# Side-chain swaps in a minibinder against the regulator of nucleoside diphosphate kinase

The target was the regulator of nucleoside diphosphate kinase from Pseudomonadota.

Target sequence: MQTVDLPPISIPAGDFRRLTALVEAGERAPTPILDYLAQELSRAEVVADEECAPHIVRIGSLVSYRDGVNGRYRTVRVVWPLEADVTRDRISVLSPVGAALLGMSPGQSIAWPRPVGEPRVLTVLAVYGSDAPDPAA

Starting binder sequence: SERLRRDVARLEREEARALEIIEESLKGLPEEERQALMKAFRAAFRHYILAFIREELEDEEARQQ

The two are predicted to dock like this:
Amino acid sequence: MQTVDLPPISIPAGDFRRLTALVEAGERAPTPILDYLAQELSRAEVVADEECAPHIVRIGSLVSYRDGVNGRYRTVRVVWPLEADVTRDRISVLSPVGAALLGMSPGQSIAWPRPVGEPRVLTVLAVYGSDAPDPAA
Amino acid sequence: SERLRRDVARLEREEARALEIIEESLKGLPEEERQALMKAFRAAFRHYILAFIREELEDEEARQQ
């Protein structure tokens, strides 16, 4: 019962289908990140791909956020696992930060899952679309 | 640190076990789809552990200040 009164996240239909397939493919091997995503998907509001509001984090979004532990500001792009690239600040949706950012809007904060230790808090500052350039390019 | 080393080793063992279970669960799928999913899970788990390592090293640096 870590999550409290959080609103459901909005997920574009295409992303929902693919994320659901990943979670179902891994359901017999429970891991914290897959369990977290299963929870979020079970309560998600699925919207048509073209109707997802541009300020909501989706796969492909470029997101600026503040890390509550070290106070750093970071800008990352949430991507599918095979597209992850540390040198270009492309983080997998199956990473703790990537999964936590999904469906968030500017001004929202969430405690994200960590492999060990207490959850960290991050705060979304801005969301940009897929056409924005990678920050490390 | 020795604690970080132990945590990483545990995560690596959990990853390996998870990948074995996932691969067995996917045997009913077409080979191309199965290989793509396994590749995605291996990449995701590797980045998950690398992100953990980076965060722990950054936290250690902050505590030394």
């Amino acid at each position: 019962m870590q999550t409290v009164d959080l609103p459901p996240i909005s997920i574009p239909a295409g992303d929902f289908r693919r994320l659901t397939a990943l979670v179902e493919a891994g359901e017999r091997a429970p891991t914290p990140i897959l369990d977290y995503l299963a929870q979020e998907l079970s309560r998600a509001e699925v919207v048509a791909d073209e109707e997802c509001a541009p300020h909501i984090v989706r796969i492909g979004s470029l997101v600026s956020y503040r890390d509550g532990v070290n106070g750093r500001y970071r800008t990352v792009r949430v991507v599918w696992p095979l597209e992850a690239d540390v040198t270009r600040d492309r983080i997998s949706v199956l990473s703790p930060v990537g999964a936590a950012l999904l469906g968030m809007s500017p001004g929202q904060s969430i405690a994200w899952p960590r492999p060990v230790g207490e959850p960290r808090v991050l705060t979304v500052l801005a969301v940009y679309g897929s056409d924005a350039p990678d920050p490390a390019a | 640190s020795e604690r970080l080393r132990r945590d990483v080793a545990r995560l690596e063992r959990e990853e390996a076990r998870a990948l074995e279970i996932i691969e067995e669960s996917l045997k009913g799928l077409p080979e191309e789809e199965r290989q793509a999913l396994m590749k995605a899970f291996r990449a995701a788990f590797r980045h998950y552990i690398l992100a953990f390592i980076r965060e722990e090293l950054e936290d250690e640096e902050a505590r030394q200040q």

All structures and binding effects described here were computed, and none was measured.

## Round 1: L11→W

L11, in the binder's first helix, rested against target P115. With L11→W, predicted binding came out weaker than for the starting design, which remained the reference. The variant could not be placed reliably on the target, so its contacts were unknown. The indole may have been too bulky for the space beside the target's proline loop.

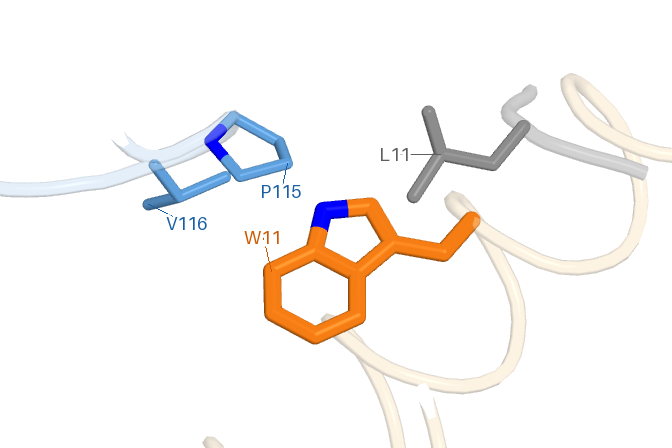
The L11→W swap near target P115 and V116, with the old side chain in gray, the new one in orange and target residues in blue. Dashes in these pictures mark polar contacts in a single prediction; some don't hold up in repeat predictions, and the text doesn't count them.

## Round 2: R46→K

R46, in the binder's second helix, had no consistent contact with the target. For the R46→K variant, the computed strength of binding grew, and it became the reference. Lysine likewise found no lasting partner. Elsewhere, binder A43 gained contact with target P81, while binder F41 lost contact with target L94. These shifts did not clearly explain the gain.

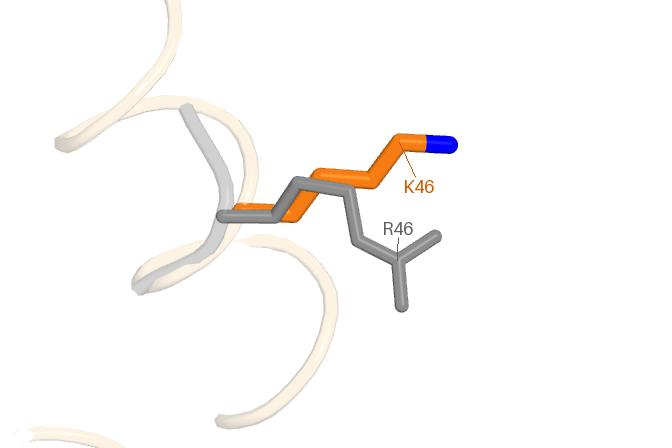
The R46→K swap, with no target residue near enough to draw.

## Round 3: Y48→R

The ring of binder Y48, in the second helix, lay against target I33, P96 and P115. The Y48→R swap greatly reduced predicted affinity and was dropped. No dependable bound arrangement emerged. A positive charge was probably ill suited to this nonpolar patch, particularly with target R114 next to one of its prolines.

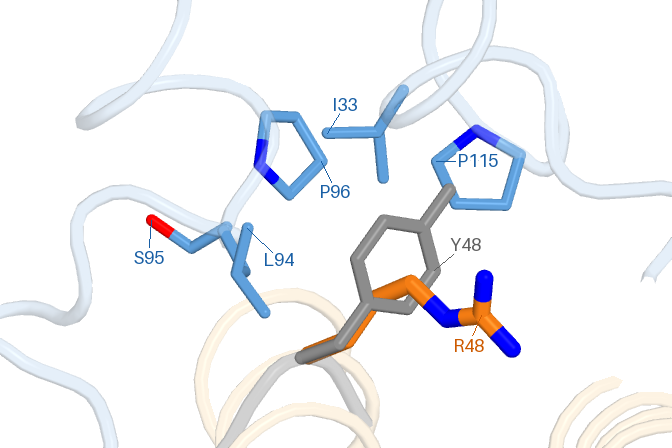
The Y48→R swap among target I33, L94, S95, P96 and P115.

## Round 4: A18→I

Binder A18, in the first helix, only grazed target A29 and T31. In the A18→I variant, the binder's modelled hold on the target was much weaker, and alanine was kept. The variant's position on the target was uncertain. Alanine's light contact may have marked a narrow gap between helix and loop, with no room for a branched side chain.

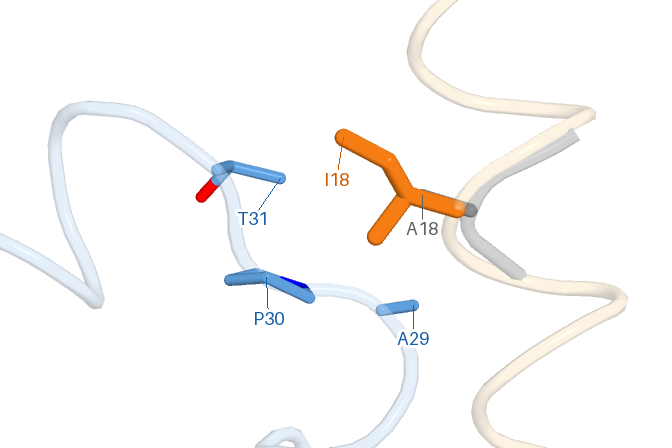
The A18→I variant laid onto the reference pose, beside target A29, P30 and T31.

## Round 5: E58→L

Binder E58, late in the second helix, lay against target R72 and formed a salt bridge with target R74. With E58→L, predicted binding came out about equal to that of the reference, which was retained.

Leucine only brushed target R72. Binder E55 switched its salt bridge from target R114 to R74 and came near the like charge of target D67. This exchange of partners may have made up for the missing carboxylate.

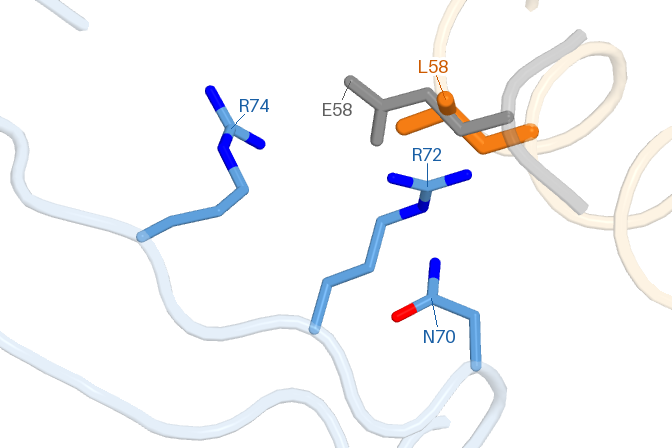
The E58→L swap beside target N70, R72 and R74.

## Round 6: L37→W

Binder L37, in the second helix, sat against A25 in a target helix. For the L37→W variant, the computed strength of binding shrank sharply, and the swap was discarded. The modelling gave no trustworthy complex. A large, rigid ring system probably could not fit where the binder and target helices approached each other.

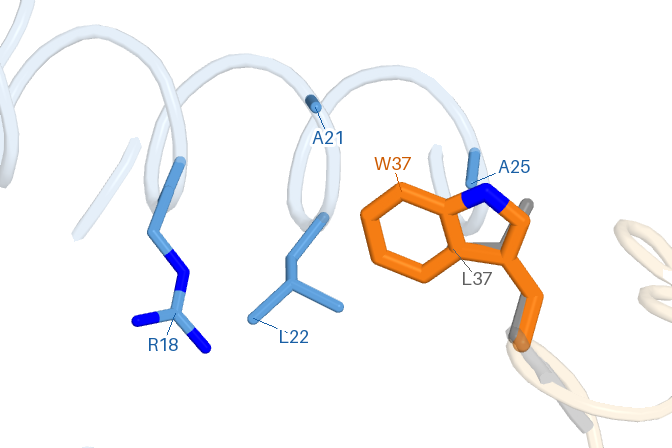
The L37→W variant superimposed on the reference pose, with target R18, A21, L22 and A25.

## Round 7: A40→G

Binder A40, in the second helix, made slight contact with target L22, P81 and L82. The A40→G swap strongly reduced predicted affinity and was not carried forward. The binding geometry was left unresolved. Glycine removes the methyl group and tends to destabilize helices, and either effect could have contributed.

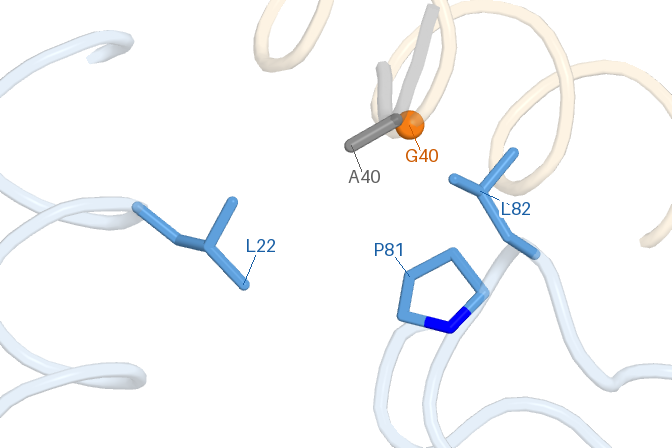
The A40→G swap facing target L22, P81 and L82.

## Round 8: L37→V

This swap shortened binder L37, the side chain resting on target A25. In the L37→V variant, the binder's modelled hold was weaker, so leucine stayed. Valine scarcely reached target A25. Together with the tryptophan result, this suggested a gap of fairly definite size, which leucine spanned, valine underfilled and tryptophan overfilled.

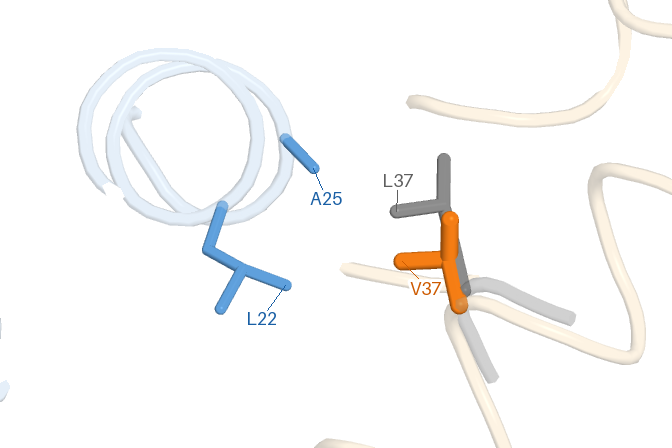
The L37→V swap next to target L22 and A25.

## Round 9: I22→V

Binder I22, in the first helix, fitted against target G26 and A29. With I22→V, predicted binding came out far weaker than for the reference, and isoleucine was kept. The variant could not be positioned with any certainty. Because glycine and alanine project so little, the binder may have needed isoleucine's full length to meet this surface, although the loss was large for a single carbon.

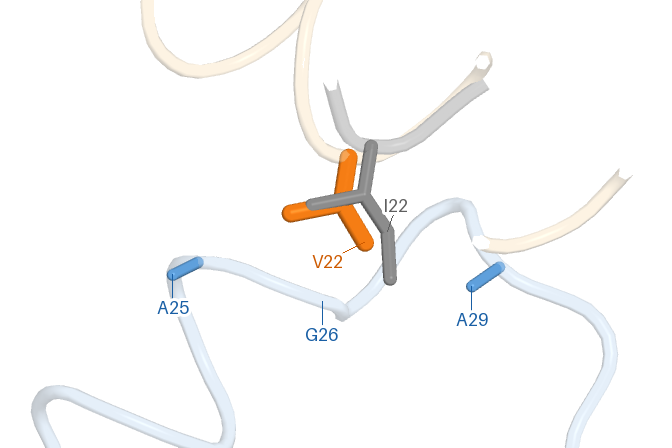
The I22→V swap opposite target A25, G26 and A29.

## Round 10: F41→S

Binder F41, in the second helix, covered a patch formed by target L22, A25, G26 and L34. For the F41→S variant, the computed strength of binding fell steeply, and the reference stood. No reliable pose was available for reading contacts. A small, polar serine presumably left this hydrophobic surface poorly covered.

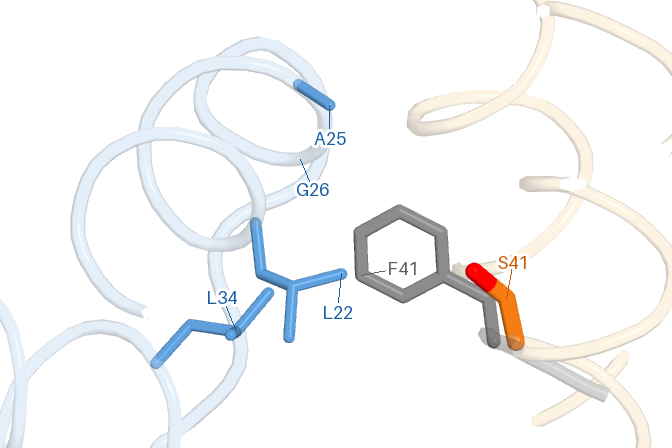
The F41→S variant overlaid on the reference pose, with target L22, A25, G26 and L34.

## Round 11: E15→Q

Binder E15, in the first helix, had no regular partner on the target. The E15→Q swap enhanced predicted affinity and joined R46→K in the new reference. Glutamine made no persistent contact either, so the contacts did not explain the result. Removing a negative charge may have acted indirectly, through the helix or through longer-range electrostatics.

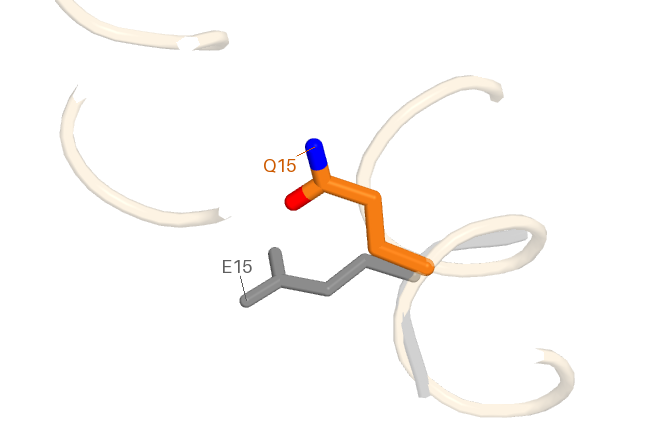
The E15→Q swap, with no target residue close enough to be shown.

## Round 12: E56→Q

Binder E56, in the second helix, formed a salt bridge with target R114. In the E56→Q variant, the binder's modelled hold was essentially unchanged, and the swap was not adopted. Glutamine lost the bridge and formed nothing stable in its place. The ion pair probably contributed little by itself, as is common where water competes for the charges.

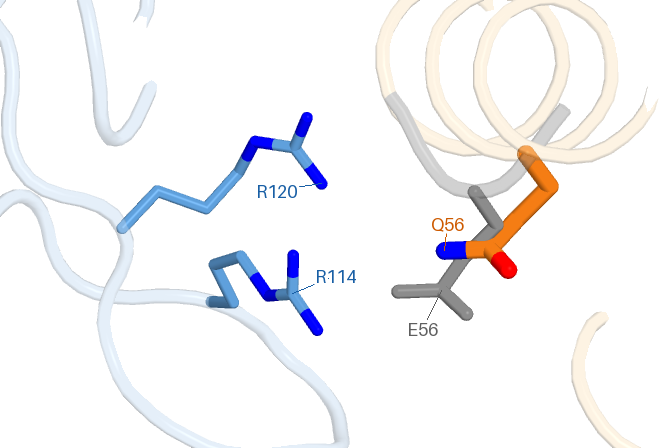
The E56→Q swap near target R114 and R120.

## Round 13: Y48→E

In the current reference, binder Y48 lay against target P96. With Y48→E, predicted binding came out about level with the reference, which kept its tyrosine. Glutamate also rested on target P96, so that contact did not require a ring. The contrast with arginine, tested on an earlier reference, suggested that this region tolerated negative charge much better than positive charge.

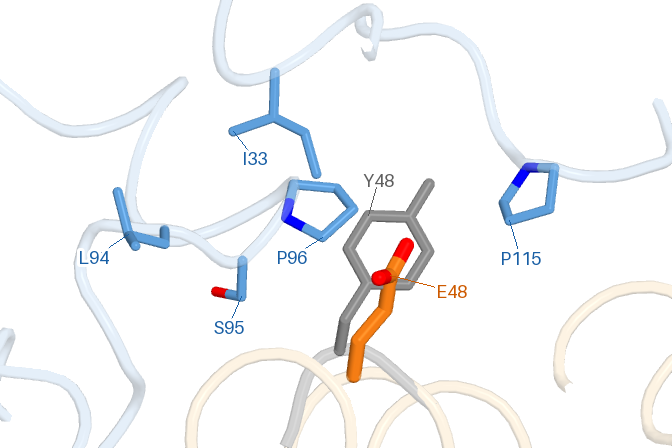
The Y48→E swap with target I33, L94, S95, P96 and P115.

## Round 14: Y48→L

Binder Y48, still in contact with target P96, was replaced by an aliphatic side chain. For the Y48→L variant, the computed strength of binding shrank, and tyrosine again remained. Leucine touched target P115 as well as P96, so lost contact did not account for the decline. Tyrosine and glutamate both end in oxygen-bearing groups, which may have suited the site better than a purely nonpolar tip.

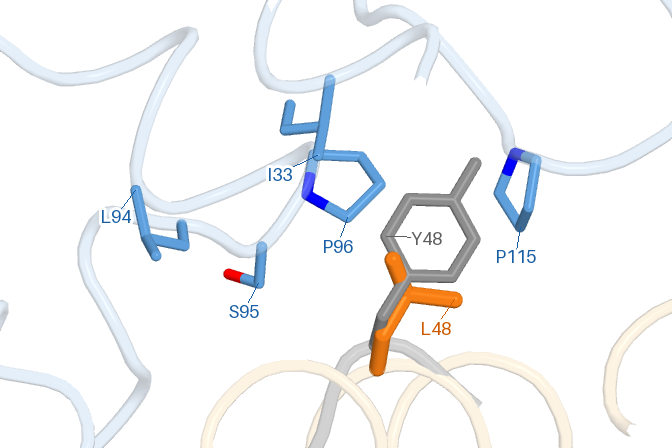
The Y48→L swap beside target I33, L94, S95, P96 and P115.

## Round 15: A40→E

Binder A40, which only skimmed target L22, P81 and L82, was exchanged for a longer, acidic residue. The A40→E swap enhanced predicted affinity and was carried into the reference alongside R46→K and E15→Q.

Glutamate formed a salt bridge with target R18 and settled against target L22 and P81. Both parts of the side chain probably helped, with the methylenes meeting nonpolar surface and the carboxylate reaching a charge beyond alanine's range. This was consistent with the loss seen for glycine, which offered neither.

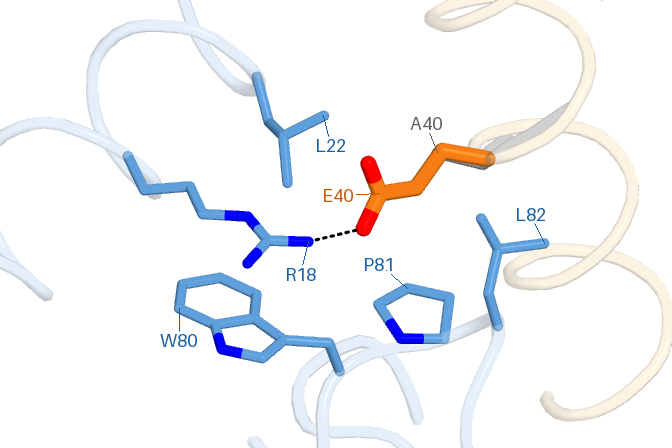
The A40→E swap among target R18, L22, W80, P81 and L82.

## Round 16: R42→K

Binder R42, in the second helix, did not engage the target consistently. In the R42→K variant, the binder's modelled hold was about the same, and arginine was retained. Lysine also lacked a steady partner. Keeping the charge at a noncontacting position probably changed little, and the benefit of the same exchange at binder position 46 was not repeated.

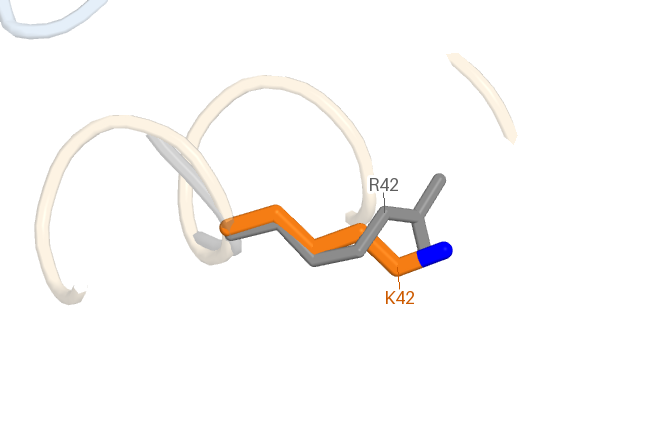
The R42→K swap, with no target residue within drawing distance.

## Round 17: A62→S

Binder A62, near the end of the second helix, touched N70 in a target loop. With A62→S, predicted binding came out roughly equal to that of the reference, so alanine stayed. Serine preserved the contact with target N70. Either small side chain appeared to fit, and the hydroxyl brought no evident advantage.

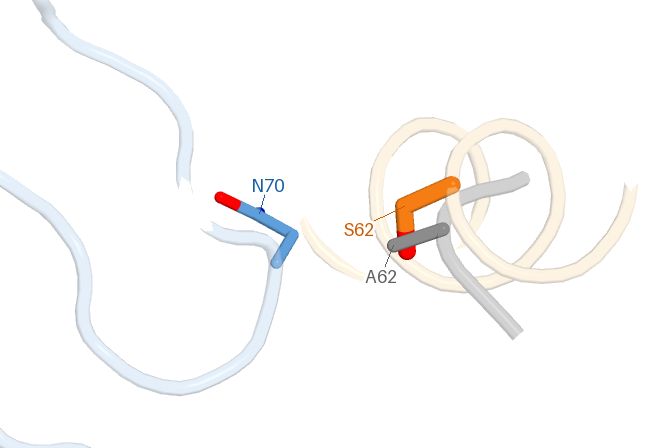
The A62→S swap next to target N70.

## Round 18: F41→I

Binder F41 lay across target L22, A25, G26 and L34. For the F41→I variant, the computed strength of binding persisted at about the same level, and the reference kept phenylalanine.

Isoleucine made only glancing contact with target L22 and A25. However, binder I22 gained contact with target A25, and binder L37 moved from target A25 to A21. This repacking may have compensated for the missing ring. Given the serine result, the position seemed to need hydrophobic bulk more than aromaticity.

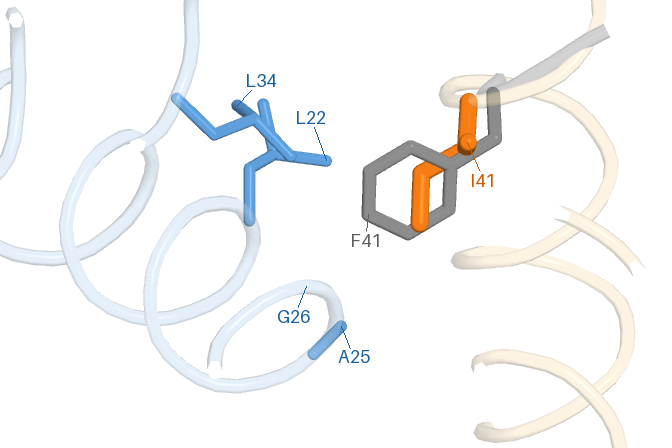
The F41→I swap facing target L22, A25, G26 and L34.

## Final design and target preferences

The best design carried E15→Q + A40→E + R46→K. It was predicted to bind far better than the starting design, and its interface was modelled with confidence.

Final binder sequence: SERLRRDVARLEREQARALEIIEESLKGLPEEERQALMKEFRAAFKHYILAFIREELEDEEARQQ

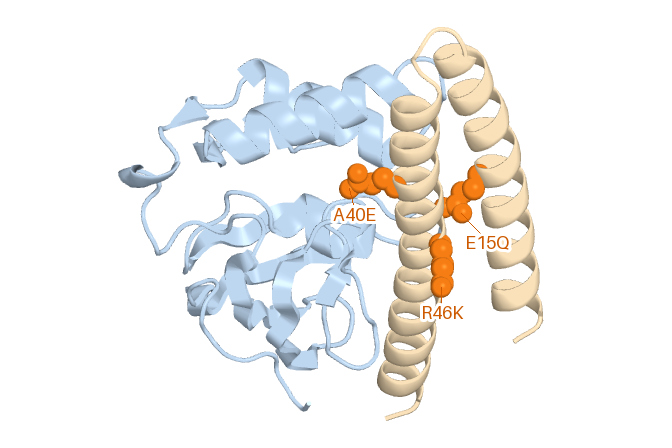
The whole final complex, with the target in pale blue, the binder in pale orange and the side chains that differ from the start as orange spheres.

The predictions favored closely fitted hydrophobic side chains against target L22, A25, G26 and A29. On the binder, that meant isoleucine at 22, leucine at 37 and a sizeable nonpolar residue at 41, either phenylalanine or isoleucine. Beside this patch, they favored glutamate at binder position 40, which combined packing with a salt bridge to target R18. At binder position 48, facing target P96, tyrosine and glutamate served about equally. Binder Q15 and K46 were also preferred, for reasons the contacts did not reveal.

The acidic end of the binder's second helix paired with target R72, R74, R114 and R120. Binder E56 and E58 could each be neutralized with little predicted effect, although their joint removal was not tested.

The swaps that lowered predicted binding added bulk at binder positions 11, 18 or 37, shortened 22 or 37 to valine, or placed glycine at 40, serine at 41, or arginine or leucine at 48. Overall, the predictions favored nonpolar side chains sized to the target's surface, with an acidic group where it could both pack and reach an arginine.